Client: My target is a SpoIIAA-like protein from Rhodobacterales.

Target sequence: MLNTANITEFDAGLPATYAFRITGAVTRDDMAAMAERMLAVFDAHSKVDMLLVFETGTSSEPGASLSMDSMKAQVESLAKVRNYVVAQAPDRAGNMVETMGKLMPVEARAFDTEAEALDWLRAQPAPQG

Starting minibinder: SNEERKAILEYLSAFFAPPDPGIFNLPDEEAEEAYDDFVDLAIEYLGEDGAERVLRAFRRLAR

In silico complex, binder last:
Amino acid sequence: MLNTANITEFDAGLPATYAFRITGAVTRDDMAAMAERMLAVFDAHSKVDMLLVFETGTSSEPGASLSMDSMKAQVESLAKVRNYVVAQAPDRAGNMVETMGKLMPVEARAFDTEAEALDWLRAQPAPQG
Amino acid sequence: SNEERKAILEYLSAFFAPPDPGIFNLPDEEAEEAYDDFVDLAIEYLGEDGAERVLRAFRRLAR
Repeated sequence: MLNTANITEFDAGLPATYAFRITGAVTRDDMAAMAERMLAVFDAHSKVDMLLVFETGTSSEPGASLSMDSMKAQVESLAKVRNYVVAQAPDRAGNMVETMGKLMPVEARAFDTEAEALDWLRAQPAPQG
Repeated sequence: SNEERKAILEYLSAFFAPPDPGIFNLPDEEAEEAYDDFVDLAIEYLGEDGAERVLRAFRRLAR
């Protein structure tokens, strides 16, 4: 499981579901490590669900998402991620996530709490090819 | 197009992490490089037809 300075992976208790807790100011190194983790996950699965839970006061360092490894994972997510779910996300990200879900191959949803996000994911059929 | 590029940068800024504030202040040259890299990777991972569908979707978002 991934454990960086500001990103901690946890077991959602659901099949083919990869959950992460954002705990601080995300750096380029945090993003690169998460991207590497997700690229390996994508190699092992045809489709996955993802959950990101944002702790209070989290942020991203400018340019954190622009590394080549981060871009690779974000692009491959368009093919491999079925449901991209965020909980407690900053306002701008939450609105963007839901708008993207209406127009992109990735189903994207935002919830106010981790419990609501997990409840929604539990109600979905298991990700299968 | 500049509008398509902006929509793609917004996707990159908000996926996997809290919004990256540096993306909205990128100089035009760096923003264009990020766009070109995104397009190249989309073709690599999704194929030309898949990349075209994704770019079309971003174009619709940019309206």

What is the site like?

Consultant: It combines methionine-rich helices, hydrophobic strand residues and a largely polar loop running from Thr58 to Leu66. Every structure, gain, loss and tie we discuss is a computational estimate rather than a measurement.

Client: Round 1 makes Pro18Gln and Val54Phe. Pro18, in the binder's loop, touches target Ile22, Val26, Phe54 and Thr58 to Ser60; Val54, in helix 4, touches target Leu78. Is the variant better, worse or a tie?

Consultant: Worse, by prediction, so the starting design stays. No reliable bound structure emerges. Glutamine may suit the hydrophobic patch poorly, or phenylalanine may be too bulky, but their effects can't be separated.

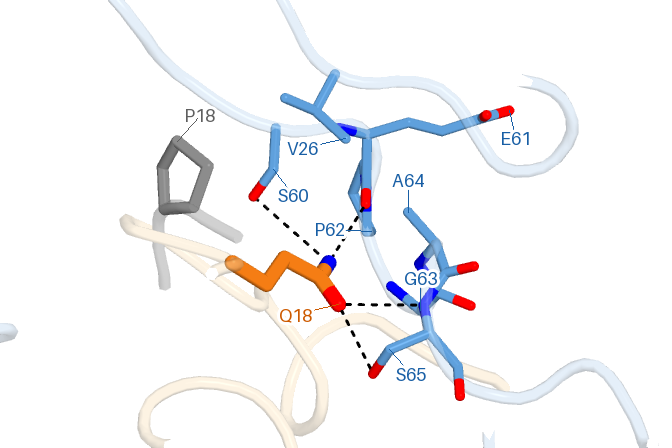
Pro18Gln near target Val26 and Ser60 to Ser65, with the old side chain gray, the new one orange and target residues blue. Only one of the repeated predictions is pictured each time, with dashes for its possible hydrogen bonds; the description keeps to bonds found in a majority of the models.

Client: Round 2 makes Phe16Ser and Leu61His. Phe16, in helix 1, lies among target Met31, Met34, Met38, Met50, Ala73 and Gln74; Leu61, in helix 4, meets target Thr99. Upgrade or downgrade?

Consultant: A predicted downgrade, and the binder can't be placed with confidence. Taking a ring out of a methionine pocket is a plausible cause, though the histidine may contribute.

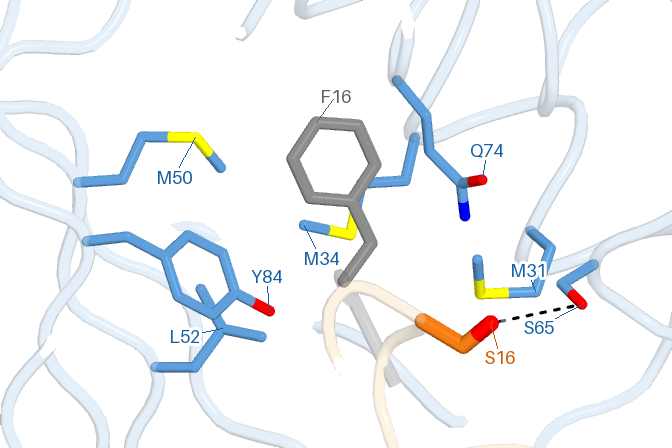
Phe16Ser among target Met31, Met34, Met50 and Gln74.

Client: Round 3 pairs Asp37Ile, in helix 3 against target Met68 and Met71, with Leu61Tyr, beside target Thr99. Should I prioritize it?

Consultant: No particular reason; predicted binding is about unchanged, so neither edit is kept. Ile37 meets the same methionines, and Tyr61 adds target Met100 and Leu103. More contact need not bring a net gain.

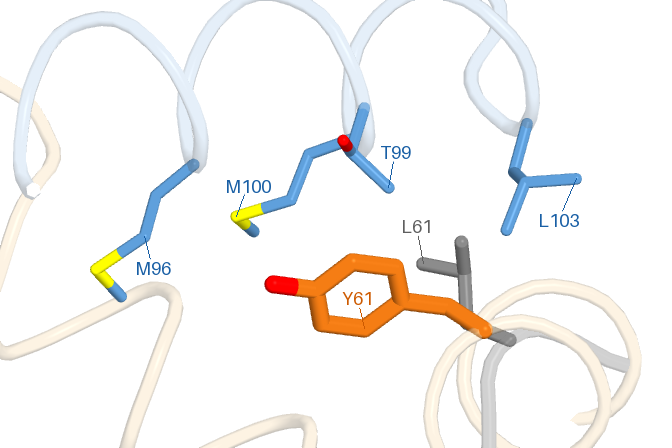
Leu61Tyr beside target Thr99, Met100 and Leu103.

Client: Round 4 changes only that aspartate by target Met68 and Met71. After Asp37Thr, how well does the binder bind?

Consultant: About as well as before, the prediction says, so Asp37 stays. Threonine touches both methionines too, and removing the charge seems to matter little in this design.

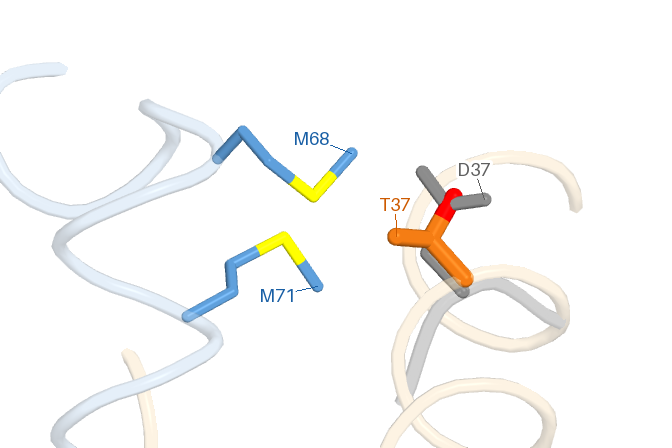
Asp37Thr beside target Met68 and Met71.

Client: Round 5 makes Phe15Leu and Pro18Tyr. Phe15, in helix 1, touches target Gln74, Ser77 and Tyr84; Pro18 lies between target Ile22, Phe54 and the polar loop. Which tag: better, worse or tie?

Consultant: Better, as computed, and both edits enter the best design so far. Leu15 rests against target Leu78, Tyr84, Met100 and Val106. Tyr18 still touches target Ile22 and Phe54, and hydrogen-bonds to Thr58 and the backbone of Thr58 and Ser59. Binder Glu10 also gains a salt bridge to target Arg92. A ring with a polar tip plausibly suits the mixed surface around position 18, but neither edit earns sole credit.

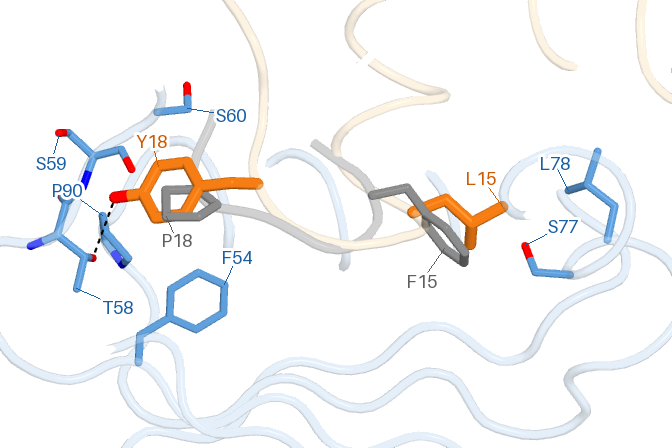
Pro18Tyr and Phe15Leu with target Phe54, Thr58, Ser59 and Leu78.

Client: Round 6 is Tyr11Ala, in helix 1, where the tyrosine now covers target Met96, Thr99 and Met100. Is that an upgrade or a downgrade?

Consultant: A downgrade in predicted binding, so Tyr11 stays. Alanine only grazes the two methionines, which probably need a broad side chain to cover them.

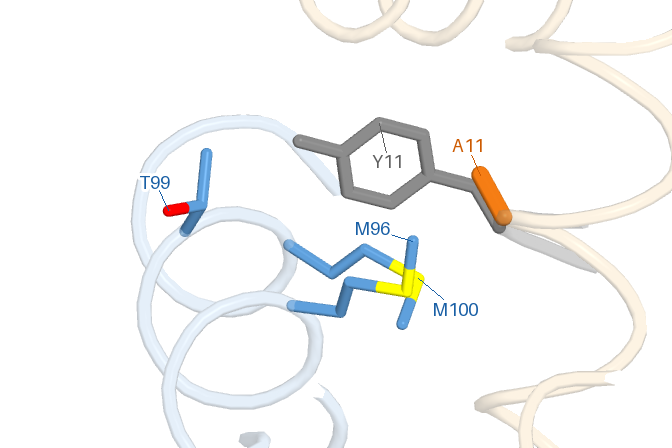
Tyr11Ala facing target Met96, Thr99 and Met100.

Client: Round 7 is Leu12Ala, also in helix 1, where the leucine touches target Gln74. Should I prioritize it?

Consultant: Yes; predicted binding rises, and the edit is kept. Ala12 still touches target Gln74, while contacts shift along helices 3 and 4, with binder Val54 meeting target Leu78. A smaller residue may let the helices settle differently, though the contacts give no clear explanation.

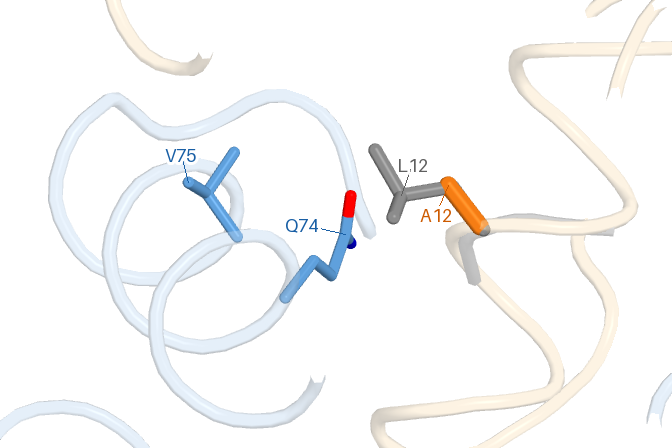
Leu12Ala beside target Gln74 and Val75.

Client: Round 8 makes Asp20Trp and Leu61Val. Asp20, in the binder's loop, hydrogen-bonds to the backbone of target Gly63, Ala64 and Ser65, and to the Ser65 side chain. Leu61 now touches target Thr99, Met100, Leu103 and Met104. How well does this one bind?

Consultant: It is expected to bind far less well, and no trustworthy pose emerges. Tryptophan can't mimic a carboxylate gathering backbone NH groups, and valine has less reach than leucine. Either could be responsible, and both are dropped.

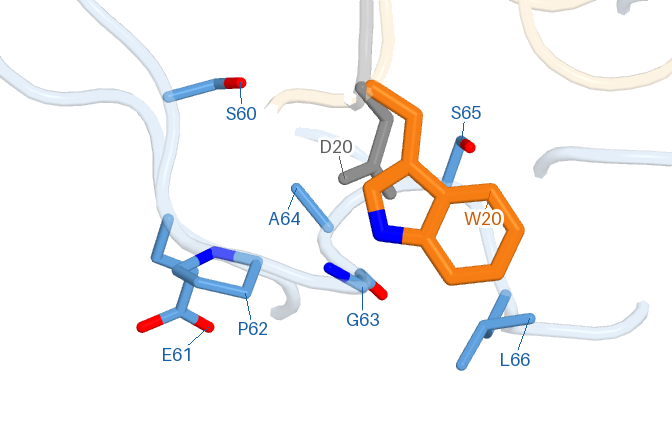
Asp20Trp against the target loop from Ser60 to Leu66.

Client: Round 9 is Pro21Gln, in helix 2, where proline just brushes target Ser60. Better, worse or tie?

Consultant: A predicted tie, so Pro21 stays. Gln21 reaches target Arg92, but contacts elsewhere with target Gln74, Tyr84 and Leu66 lapse, perhaps cancelling any benefit.

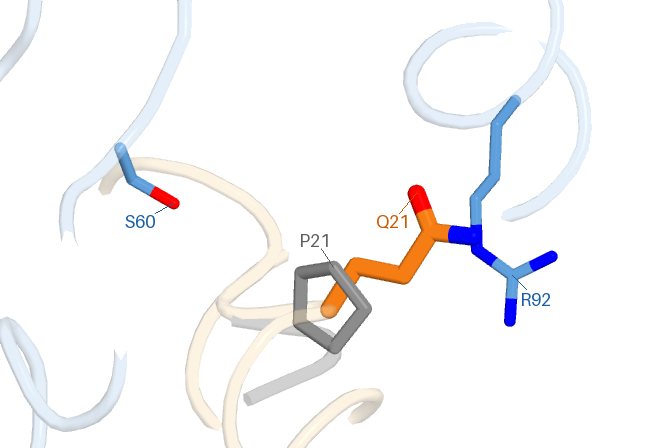
Pro21Gln near target Ser60 and Arg92.

Client: Round 10 is Leu46Phe, in helix 3, where leucine now touches only target Val75. Upgrade or downgrade?

Consultant: A modelled upgrade, giving a new best design so far. Phe46 spans target Val75, Leu78 and Ala79. The larger ring probably fills out this nonpolar helix face more fully.

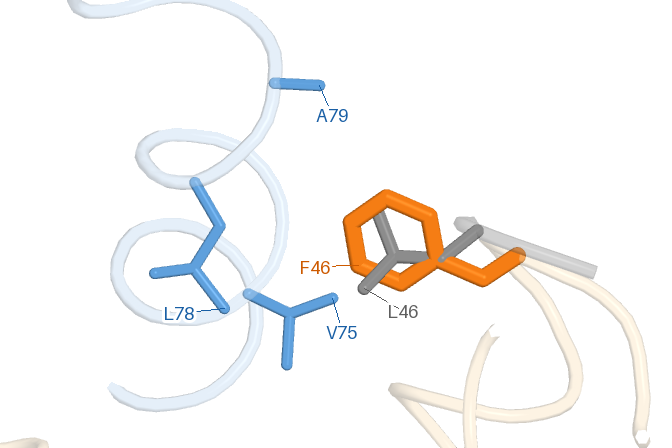
Leu46Phe against target Val75, Leu78 and Ala79.

Client: Round 11 combines Gly22Asp, in helix 2 where glycine skims target Pro62, with Phe46Leu, at the ring we just discussed. Should I prioritize the pair?

Consultant: No, deprioritize it; predicted binding falls sharply. Leu46 retreats to target Val75 alone, and Asp22 presses against target Pro62. Undoing the previous gain likely explains part of the drop. A new negative charge near binder Asp20 may add to it, but that edit isn't tried alone.

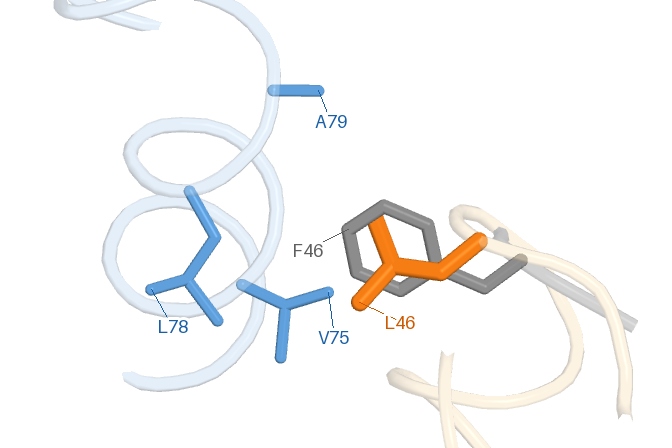
Phe46Leu against target Val75, Leu78 and Ala79.

Client: Round 12 is Tyr18Glu. The tyrosine lies against target Ile22 and Phe54 and hydrogen-bonds to Thr58 and Ser59. How well does the binder bind afterward?

Consultant: Far less well, by prediction. Glu18 turns to hydrogen-bond with target Ser60, Ala64 and Ser65, abandoning Ile22 and Phe54. New polar bonds apparently can't repay the lost ring packing.

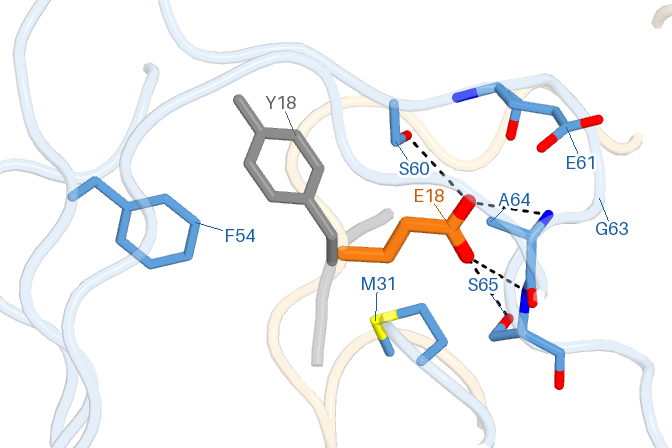
Tyr18Glu with target Phe54, Ser60, Ala64 and Ser65.

Client: Round 13 replaces the same tyrosine, between the hydrophobic patch and the polar loop, through Tyr18Ile. How would you tag it?

Consultant: Worse, as computed, so Tyr18 stays. Ile18 touches target Ile22, Val26 and Phe54 but makes no hydrogen bonds to the loop. The milder loss than with glutamate suggests that hydrophobic contact matters most here, with tyrosine's reach and hydroxyl adding to it.

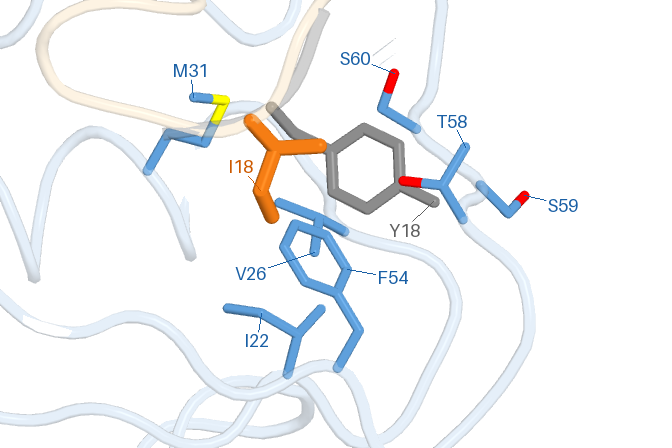
Tyr18Ile with target Ile22, Val26, Phe54 and Thr58.

Client: Round 14 revisits Asp37Thr. In the best design so far, the aspartate touches only target Met68. Upgrade or downgrade?

Consultant: A predicted upgrade, and it is carried forward. Thr37 touches target Met68 and Met71, and the backbone of binder Ala17 gains a hydrogen bond to target Tyr84. An uncharged, methyl-bearing residue plausibly suits methionines. The same edit ties in round 4, where aspartate already reaches both, so its value seems to depend on the surrounding design.

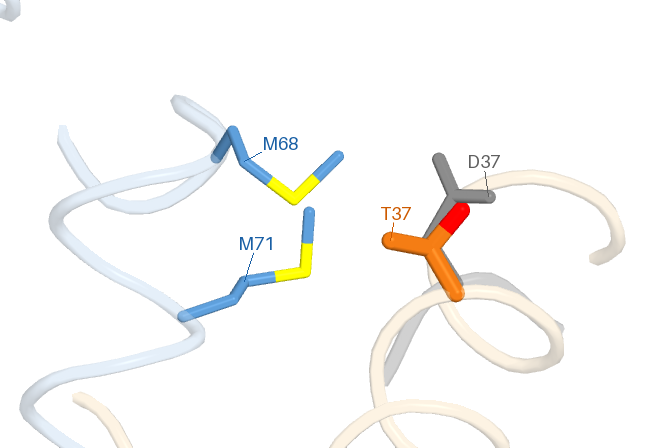
Asp37Thr facing target Met68 and Met71.

Client: Round 15 is Tyr11Arg, with the tyrosine now resting on target Met96 and Met100. Should I prioritize it?

Consultant: No; computed binding falls. Arg11 keeps target Met96 and hydrogen-bonds to Thr99, but loses Met100. Together with the alanine result, this suggests the position needs a broad nonpolar face, which length alone doesn't supply.

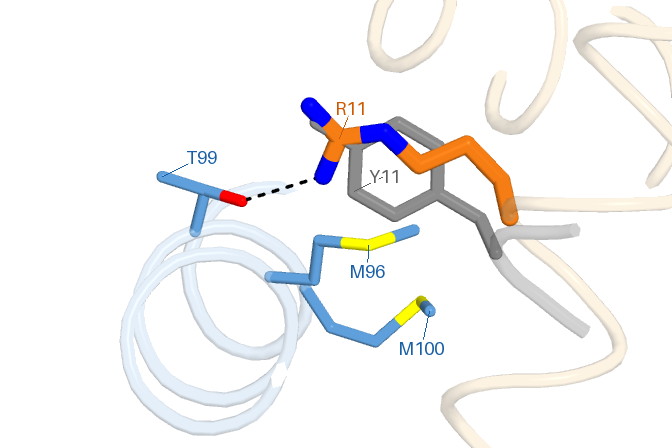
Tyr11Arg beside target Met96, Thr99 and Met100.

Client: Round 16 is Tyr45Asn, in helix 3, where tyrosine touches target Val75 and Glu76. How well does the binder bind after that?

Consultant: Probably less well, going by the prediction, so Tyr45 stays. Asn45 keeps target Val75 but no longer reaches Glu76. A short polar side chain likely covers too little of that helix.

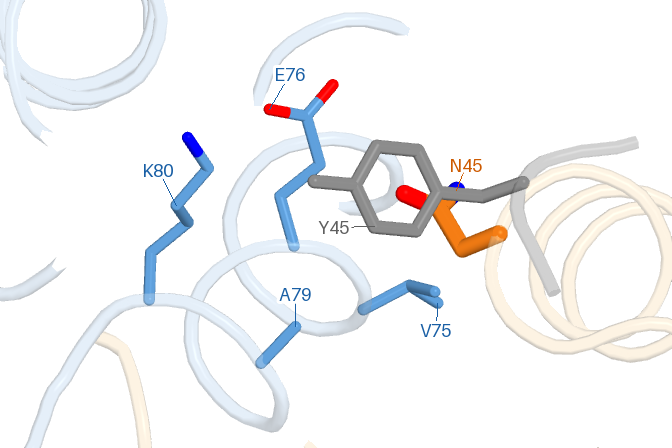
Tyr45Asn near target Val75, Glu76 and Ala79.

Client: Round 17 makes Glu10Leu and Ile23Lys. Glu10, in helix 1, forms the salt bridge with target Arg92 and touches Met96; Ile23, in helix 2, touches target Leu66. Better, worse or tie?

Consultant: Far worse in the prediction, and neither edit is kept. Leu10 retains target Met96 but can't pair with Arg92, while Lys23 leaves target Leu66 for Pro62. A charge pair and a hydrophobic contact vanish together, so either loss may be the cause.

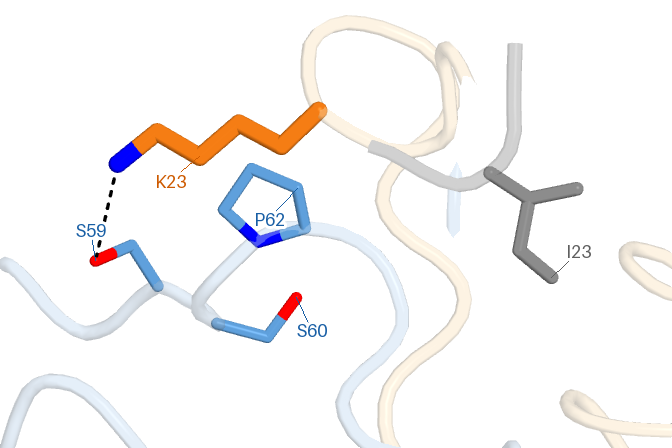
Ile23Lys near target Ser59, Ser60 and Pro62, with the old binder laid onto the new pose.

Client: Round 18 makes Glu10Tyr and Tyr18Leu, changing the partner of target Arg92 and the ring that spans target Phe54 and Thr58. Upgrade or downgrade?

Consultant: A large predicted downgrade. Tyr10 touches target Met96 without the salt bridge. Leu18 meets target Ile22, Val26, Phe54 and Ser60 without the loop hydrogen bonds. Both Glu10 replacements fare badly, which hints that the bridge matters, but each comes with a second edit.

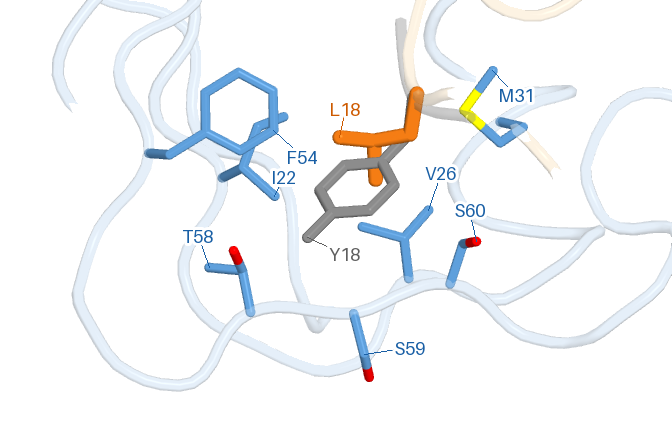
Tyr18Leu with target Ile22, Val26, Phe54 and Ser60.

Client: Round 19 is Phe16Tyr. The phenylalanine sits among target Met34, Ala35, Met38, Met50, Ala73 and Gln74. Should I prioritize it?

Consultant: No, deprioritize it; predicted binding falls steeply. Tyr16 loses target Met38 and Met50. The pocket probably has no room or hydrogen-bond partner for a hydroxyl, which would keep the ring from seating fully.

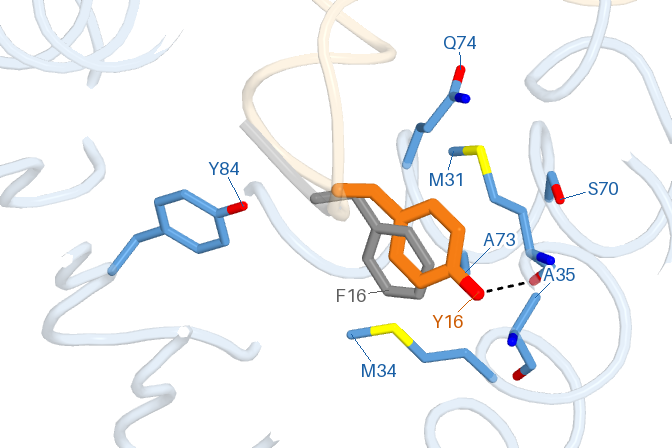
Phe16Tyr among target Met34, Ala35, Ala73 and Gln74.

Client: Which design is best overall?

Consultant: The one carrying Leu12Ala, Phe15Leu, Pro18Tyr, Asp37Thr and Leu46Phe. It is predicted to bind far better than the start, with a confidently modelled interface.

Final sequence: SNEERKAILEYASALFAYPDPGIFNLPDEEAEEAYDTFVDLAIEYFGEDGAERVLRAFRRLAR

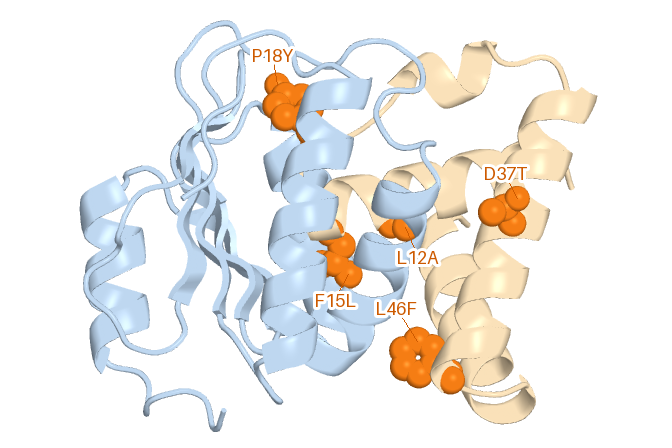
The whole final complex, with the target pale blue, the binder pale orange and the side chains that differ from the start as orange spheres.

Client: So what does this target want from a binder?

Consultant: The predictions favor an interface centered on helix 1 and the following loop. Binder position 16 wants a purely hydrophobic ring for the methionine pocket. Position 18 wants tyrosine, which both touches target Ile22 and Phe54 and hydrogen-bonds to the polar loop. Position 11 does best with an aromatic face over target Met96 and Met100, and position 12 with alanine over leucine. Along helix 3, the predictions favor rings at 45 and 46 and, once the other edits are present, threonine at 37.

Binder Asp20 on the target's loop backbone, Glu10 opposite target Arg92, and hydrophobic Leu15, Ile23 and Leu61 also look worth keeping, though that evidence comes from paired edits.

The predictions argue against a hydroxyl at 16, an acidic or aliphatic residue at 18, arginine at 11, and shrinking the rings at 11, 45 or 46. Where an edit trades ring packing for new hydrogen bonds, as at 11 and 18, expected binding falls.